Designing a minibinder for a Bacteroidota sigma factor

A tyrosine sits near the middle of a helical patch on an RNA polymerase sigma factor from Bacteroidota, offering both an aromatic ring to lean on and a hydroxyl for hydrogen bonding. This patch was the target for a 65-residue minibinder. Every structure and outcome described here was computed, and none was measured.

The target sequence: MKRDHQRTDVENITDEMLVSRIVEVNDTYWFGILYDRYARIVYYKCLSFTKSVEEAQDLTHDIFVLLFAKLRTFKGQSRFSTWLYSFVYNFCVNHMQRNLNKYRQVFVPTEDFADETAEIEDEVILELKEDTLKKAMEEIDPADKMILLMKYQDDFSIKDISTTLQIGQSAAKMRLKRAKHRIMELYNKIN

The starting binder: MSSSSSSLDRFLERQRYIVIIALFVFLNSDDDEDEDEKEKKLRETKDELKTLSDETLKRIFDRIR

Folding the sequences together gives this model.
Amino acid sequence: MKRDHQRTDVENITDEMLVSRIVEVNDTYWFGILYDRYARIVYYKCLSFTKSVEEAQDLTHDIFVLLFAKLRTFKGQSRFSTWLYSFVYNFCVNHMQRNLNKYRQVFVPTEDFADETAEIEDEVILELKEDTLKKAMEEIDPADKMILLMKYQDDFSIKDISTTLQIGQSAAKMRLKRAKHRIMELYNKIN
Amino acid sequence: MSSSSSSLDRFLERQRYIVIIALFVFLNSDDDEDEDEKEKKLRETKDELKTLSDETLKRIFDRIR
């Protein structure tokens, strides 16, 4: 007889159902399944922010330990992946900002200037040469990197970005606009 | 150490043991502890587990199922 049919069907359970089971049953088996789905993805997101494999590994570890305690805050108002990536990005940026303070790098969190720069269309960003863009992303400030990854890697809406950053949608649009200009400046210096 | 998939796979597997063991300890902690004390215990348990050999982690994992 085949072992437990529930275990062979685990790959078909949605993330939302899986999280519901983890929170309701407090069962490490189900969290292990969630870990298997996201561990590699989370590691590569952490690696986007760090300078070393060892630092990325430490961040990934810390994220999953904390994630279990935070899962009950997921209320299903978004896809679980959107919620998780928001959690990961905030964790990574907070980590990097502590390190940037060591090197006197200061992210300016609020800019309320009237911005007269031209809009950069999404297609311009999406068509950039991948190797050059990757180098530019390594040099950009963590907060700008976060918003660009949310928009272009993970397809976050302005509403998702606004929620993640805890700012208004108008402010989120302005931050995205500035991040696009900053990445283009870095890209063009390399290119 | 290269960032080859073999090396990453080993790290992720070891981390899986550490995370699951730490969560098992967290879930079986005394209910009368406040959330701040439980979170501190979780972090300390994680740090202790990170010092153990792979064989020891697997032994502990097998004991908790």

That tyrosine is the target's Y35. In the starting model, the binder's first helix ran across it, with L12, Q15 and R16 all touching it. Toward one end, binder L8 and D9 met the target's R40. Toward the other, binder V19, I20, L23, F26 and L27 covered a largely greasy surface including the target's F31, F64 and F68. The binder's second helix added salt bridges from K46 and K50 to the target's D62 and D58. A script chose swaps to make in the incumbent, the best design so far, and each result was compared with it.

The first design paired F11->H with Q15->T and ranked about level with the start. Histidine rested on the target's Q57 as phenylalanine had. Glutamine had hydrogen bonded to the target's Y35 and the backbone of H61, while the shorter threonine touched both but bonded only to H61. The pair seemed tolerable, and was not kept.

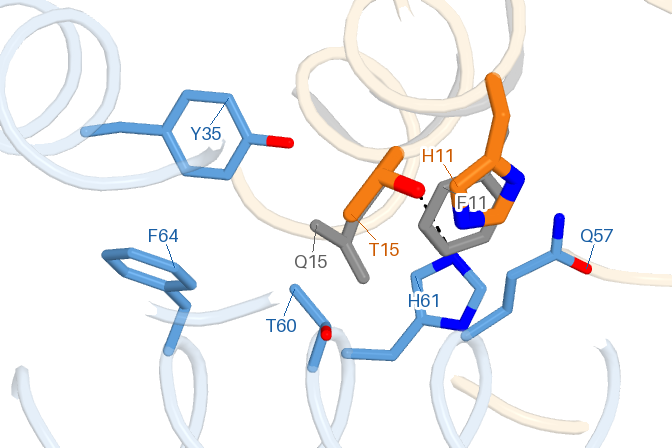
Q15->T and F11->H near the target's Y35, Q57 and H61, with old side chains gray, new ones orange and target residues blue. Only one of the repeated predictions is pictured each time, with dashes for its possible hydrogen bonds; the text goes by what most predictions agree on, which may be fewer bonds.

Combining R16->I with L23->R was expected to hurt badly. The binder no longer settled into a reliable pose, so there were no new contacts to read. Arginine 16 had formed a salt bridge with the target's D36, and leucine 23 had lain against its F31 and F68. Losing one charge or adding the other could have been responsible.

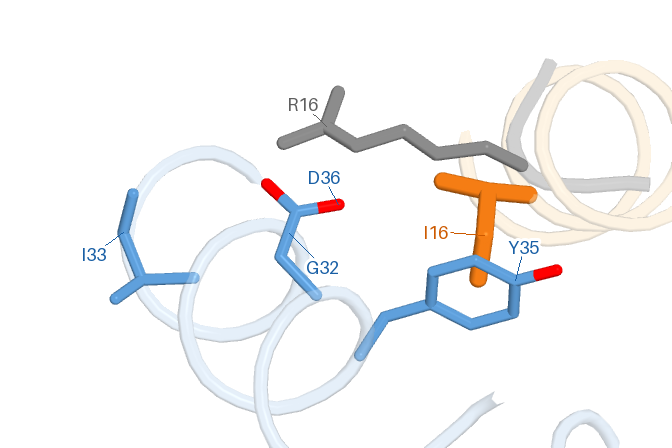
R16->I, laid onto the earlier design's pose, beside the target's G32, Y35 and D36.

With I18->L and L23->E, the ranking hardly moved. Leucine 18 took over isoleucine's contact with the target's H61. Glutamate 23 still lay on the target's F31 and F68 and also reached T28. An acid is an unlikely partner for aromatic rings, but perhaps its carbon stem did the packing while its charge stayed in water.

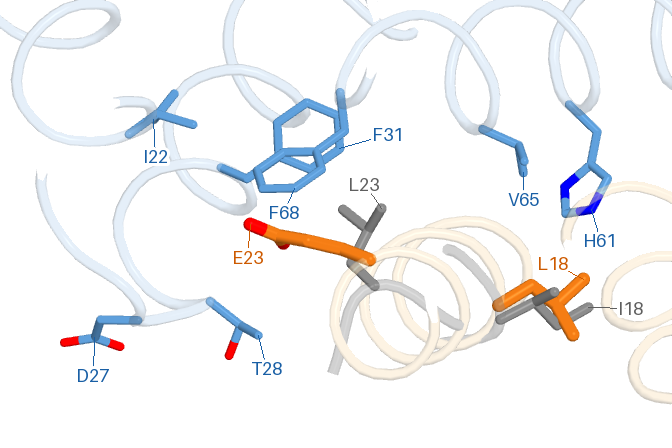
L23->E and I18->L with the target's T28, F31, H61 and F68.

The design carrying V19->E and L27->E ranked lower. Glutamate 19 remained against the target's F31 and F64, while glutamate 27 gave up leucine's contact with F68 and only grazed N26 and T28. Farther away, binder Q15 lost its hydrogen bond to the target's Y35. Charge on this greasy surface may have been costly, though the swaps were not tested separately.

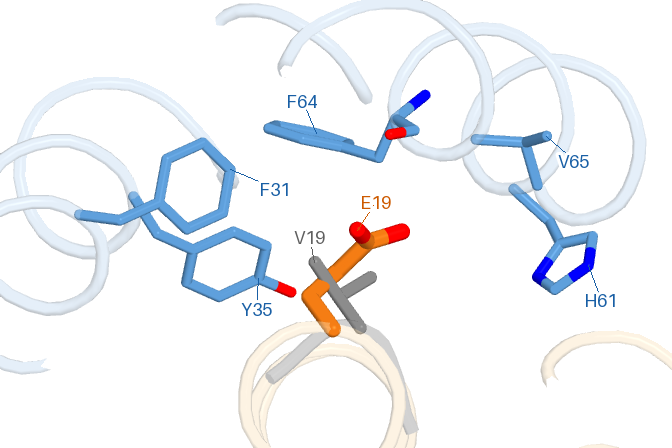
V19->E among the target's F31, H61, F64 and V65.

On its own, L12->Q dropped the design far below the incumbent. Leucine had nestled against the target's A39 and R40, with its backbone hydrogen bonded to Y35. Glutamine merely brushed all three, and binder V19 and I20 slipped off the target's F31. A polar amide was probably a poor filler for this spot.

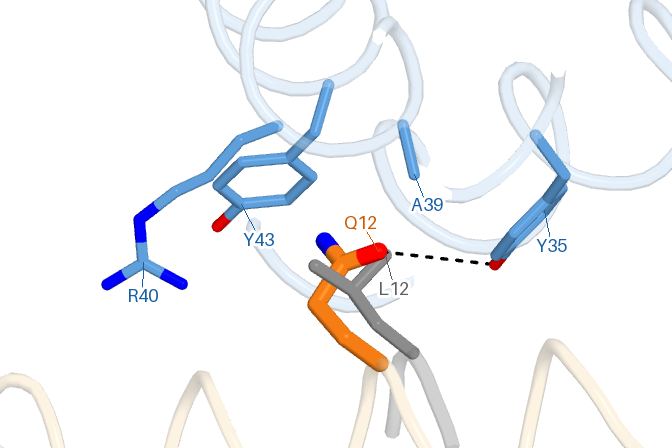
L12->Q next to the target's Y35, A39, R40 and Y43.

E39->V, in the binder's second helix, made no appreciable difference. Glutamate had only skimmed the target's L66, and valine found no lasting partner, as might be expected at the fringe of an interface.

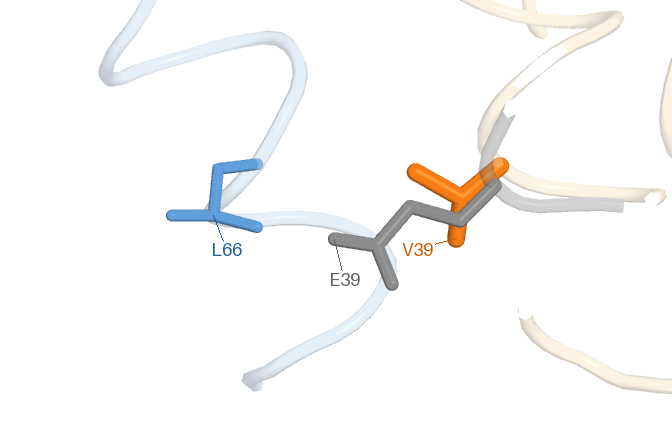
E39->V and the target's L66.

R16->Y was expected to hurt a great deal. Tyrosine still lay against the target's G32 and Y35, and its backbone hydrogen bonded to Y35. Gone were arginine's salt bridge to the target's D36 and its hydrogen bond to the G32 backbone. A neutral ring apparently could not make up for them.

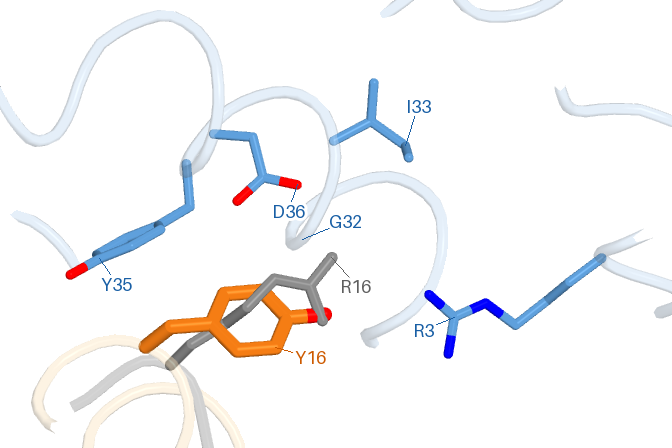
R16->Y beside the target's G32, Y35 and D36.

The swap R16->M ranked lower than the incumbent. Methionine is long and flexible like arginine, yet it touched only the target's Y35, leaving G32 and D36 behind. This suggested that reach without a positive tip was not enough.

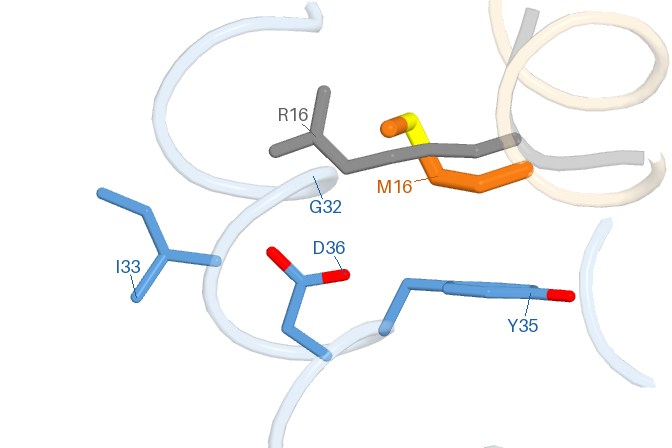
R16->M with the target's G32, Y35 and D36.

Making F26->V left the ranking essentially unchanged. Phenylalanine had rested on the target's F68, and the smaller valine made no consistent contact. Binder V19 shifted from the target's F31 to H61 and V65. Either the ring contributed little or the rearrangement compensated for it.

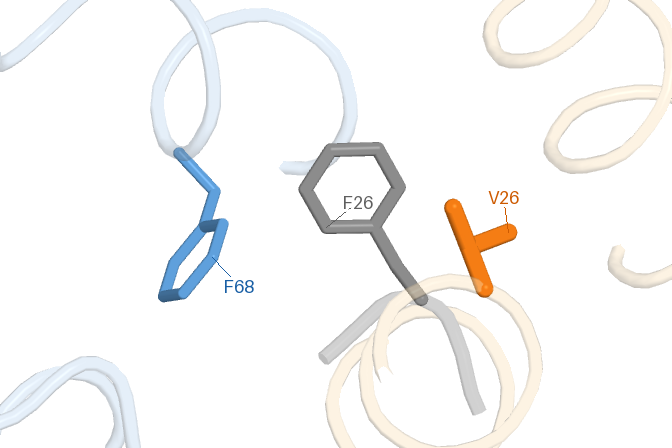
F26->V near the target's F68.

For L12->Y, the result was a much lower rank. Tyrosine kept leucine's contacts with the target's Y35, A39 and R40 and added Y43, but binder L8 came away from the target's R40 and Y44. The ring may have crowded its neighbor. Taken with the glutamine result, this pointed to a position that favored a compact, nonpolar side chain.

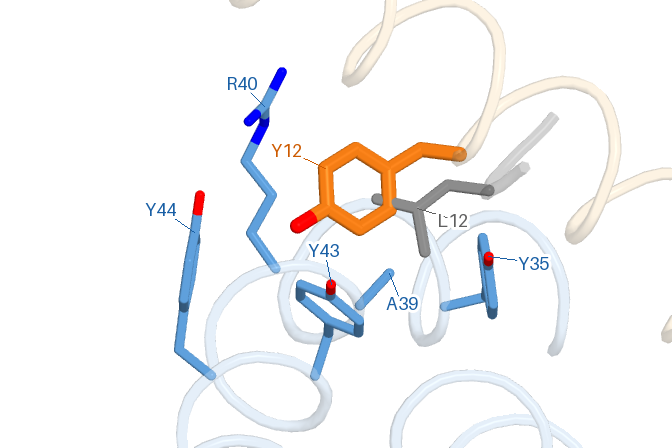
L12->Y among the target's Y35, A39, R40, Y43 and Y44.

Together, D9->Q and R16->E were expected to do serious harm. No trustworthy pose emerged. The swaps removed the binder's side of the salt bridges to the target's R40 and D36, and in the old pose glutamate 16 would have faced D36, acid against acid. Repulsion was a plausible cause, although the share belonging to each swap was unknown.

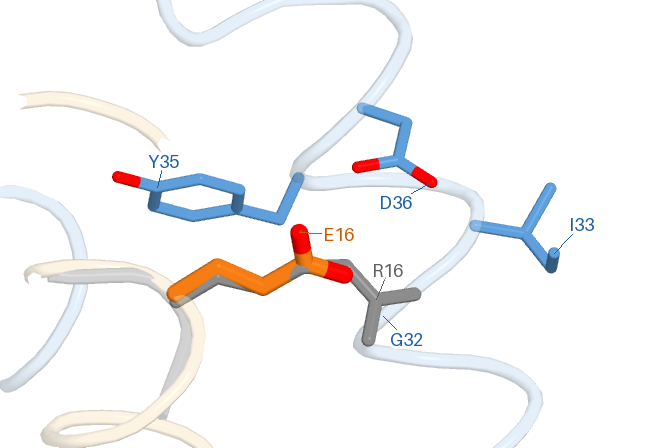
R16->E with the target's G32, Y35 and D36.

F11->M was expected to help, and the design became the new incumbent. Phenylalanine had touched only the target's Q57, whereas methionine reached Y43 as well. Its flexible chain may have fitted between them better than a rigid ring. Contacts shifted elsewhere too: binder V19 traded the target's F31 for H61, L23 picked up V65, and Q15 lost its hydrogen bond to the H61 backbone.

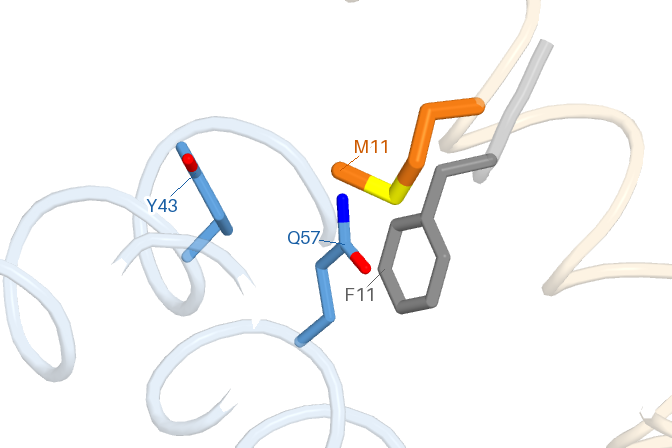
F11->M with the target's Y43 and Q57.

Adding R16->K and R65->Q to that design raised the rank, and both were carried forward with M11. Lysine preserved the salt bridge to the target's D36 and the packing on G32, Y35 and D36. Arginine's hydrogen bond to the G32 backbone gave way to one from the binder's backbone to Y35. At the binder's tail, glutamine 65 settled against the target's Y29, which arginine had scarcely reached. The gain could have come from either swap or both.

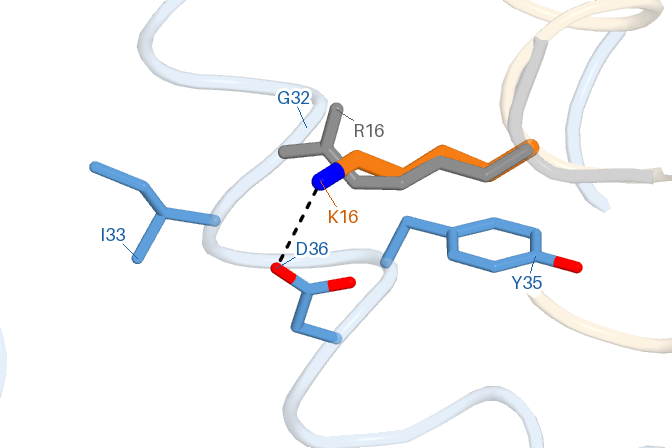
R16->K beside the target's G32, Y35 and D36.

K16->F with L27->K ranked below this incumbent. Phenylalanine held on to the target's G32 and Y35 but could not pair with D36. Lysine 27 left the target's F68 and only glanced off N26, and binder Q65 lost the target's Y29. The outcome fitted a need for positive charge at position 16, though the second swap may have contributed.

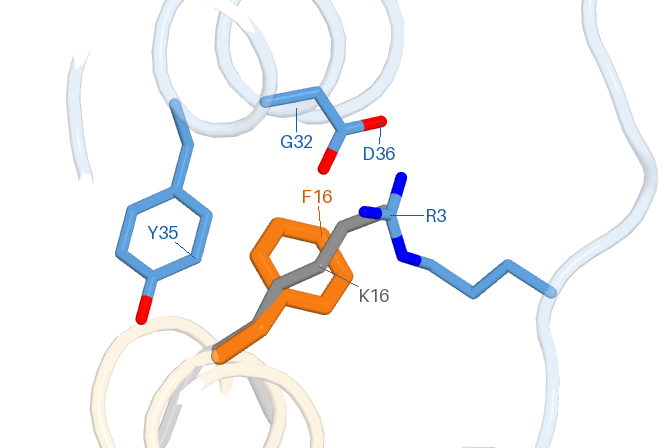
K16->F near the target's G32, Y35 and D36.

A design with just K16->T fell a long way in rank. Where lysine had spanned the target's G32, Y35 and D36, threonine left the binder without a dependable pose. It is short, uncharged and less comfortable in a helix, and any of these traits might have mattered.

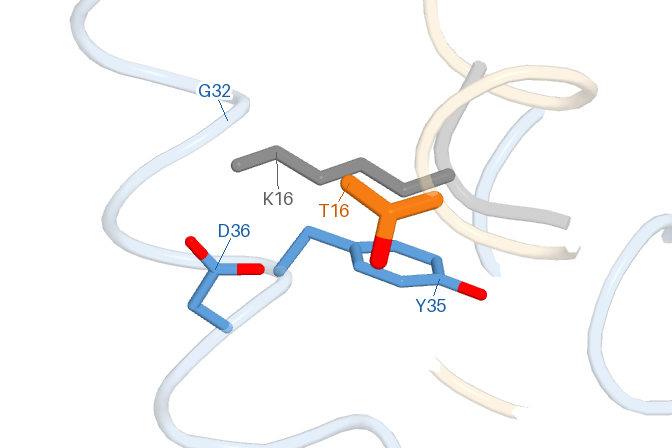
K16->T with the target's G32, Y35 and D36.

The pair Q15->D and I20->L was expected to hurt. Aspartate hydrogen bonded to the target's Q57 and H61, but abandoned glutamine's bond to Y35 and its contact with T60. Leucine 20 kept the target's T28 and added G32, while binder Q65 drifted off the target's Y29. Threonine 15 had also dropped the Y35 bond without an evident penalty, so that loss was an incomplete explanation. Another acid near the target's D58 and D62 may have been unwelcome, or leucine may have been at fault.

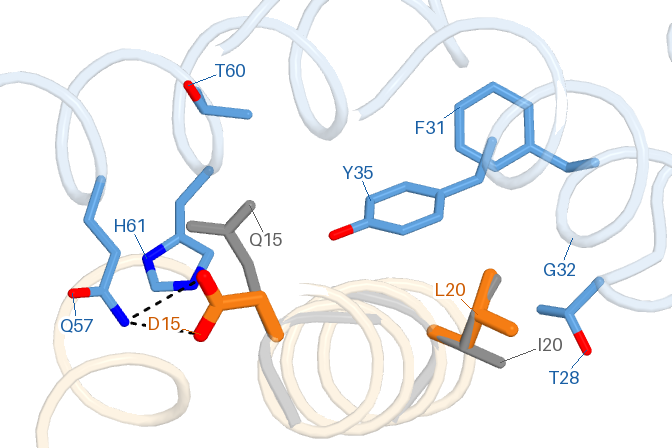
Q15->D and I20->L with the target's T28, G32, Y35, Q57 and H61.

D9->E with E13->R ranked about the same as the incumbent, which stayed in place. Glutamate 9 did not maintain aspartate's salt bridge to the target's R40. Arginine 13 removed a negative charge from beside the target's D36 but made no stable contact of its own. The two effects may have cancelled, or both may have been small.

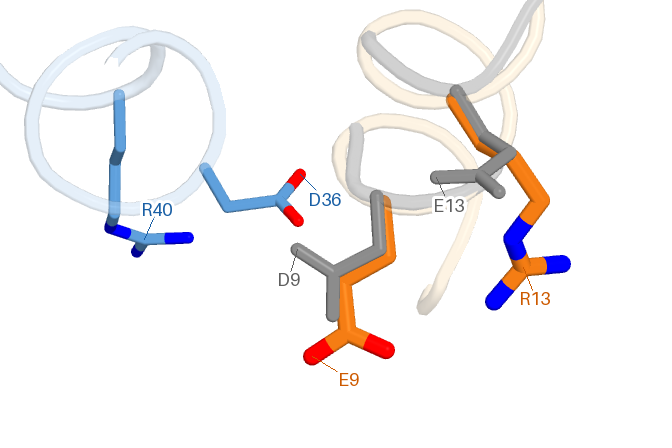
D9->E and E13->R near the target's D36 and R40.

The best design overall carried F11->M, R16->K and R65->Q. It ranked far higher than the start, and its interface was predicted with confidence.

Its sequence: MSSSSSSLDRMLERQKYIVIIALFVFLNSDDDEDEDEKEKKLRETKDELKTLSDETLKRIFDRIQ

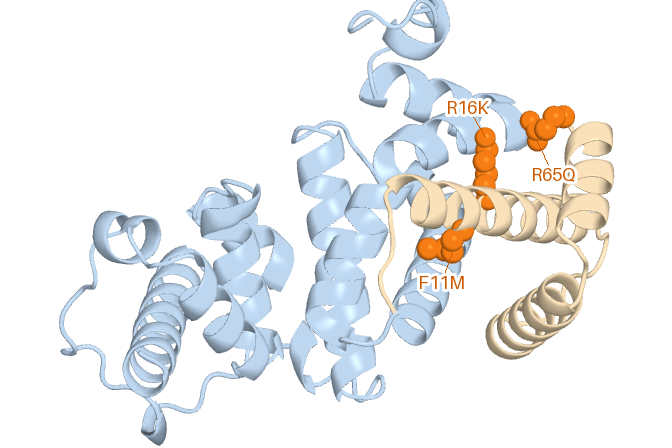
The whole final complex, with the target pale blue, the binder pale orange and the side chains that differ from the start as orange spheres.

The predictions favored a helix laid across the target's Y35, with binder positions 12 and 16 as the clearest anchors. Position 16 did best with a long, positive side chain, lysine or arginine, that could lie along the target's G32 and Y35 and pair with D36. Every design without one ranked lower. Position 12 favored leucine against the target's A39 and R40, and both a polar amide and a bulky ring were predicted to be very costly there. At position 11, flexible methionine reaching the target's Y43 and Q57 was preferred to phenylalanine.

Around that center the evidence was softer, coming mostly from paired swaps. The predictions supported keeping glutamine or perhaps threonine at binder position 15, staying nonpolar at 19 and 27, and retaining glutamine 65 against the target's Y29. Binder L8, L42, K46 and K50 made contacts but were never varied, while positions 18, 23, 26 and 39 each tolerated a change. Above all, the predictions argued against removing the positive charge opposite the target's D36 or replacing the leucine beside its A39 with something polar or bulky.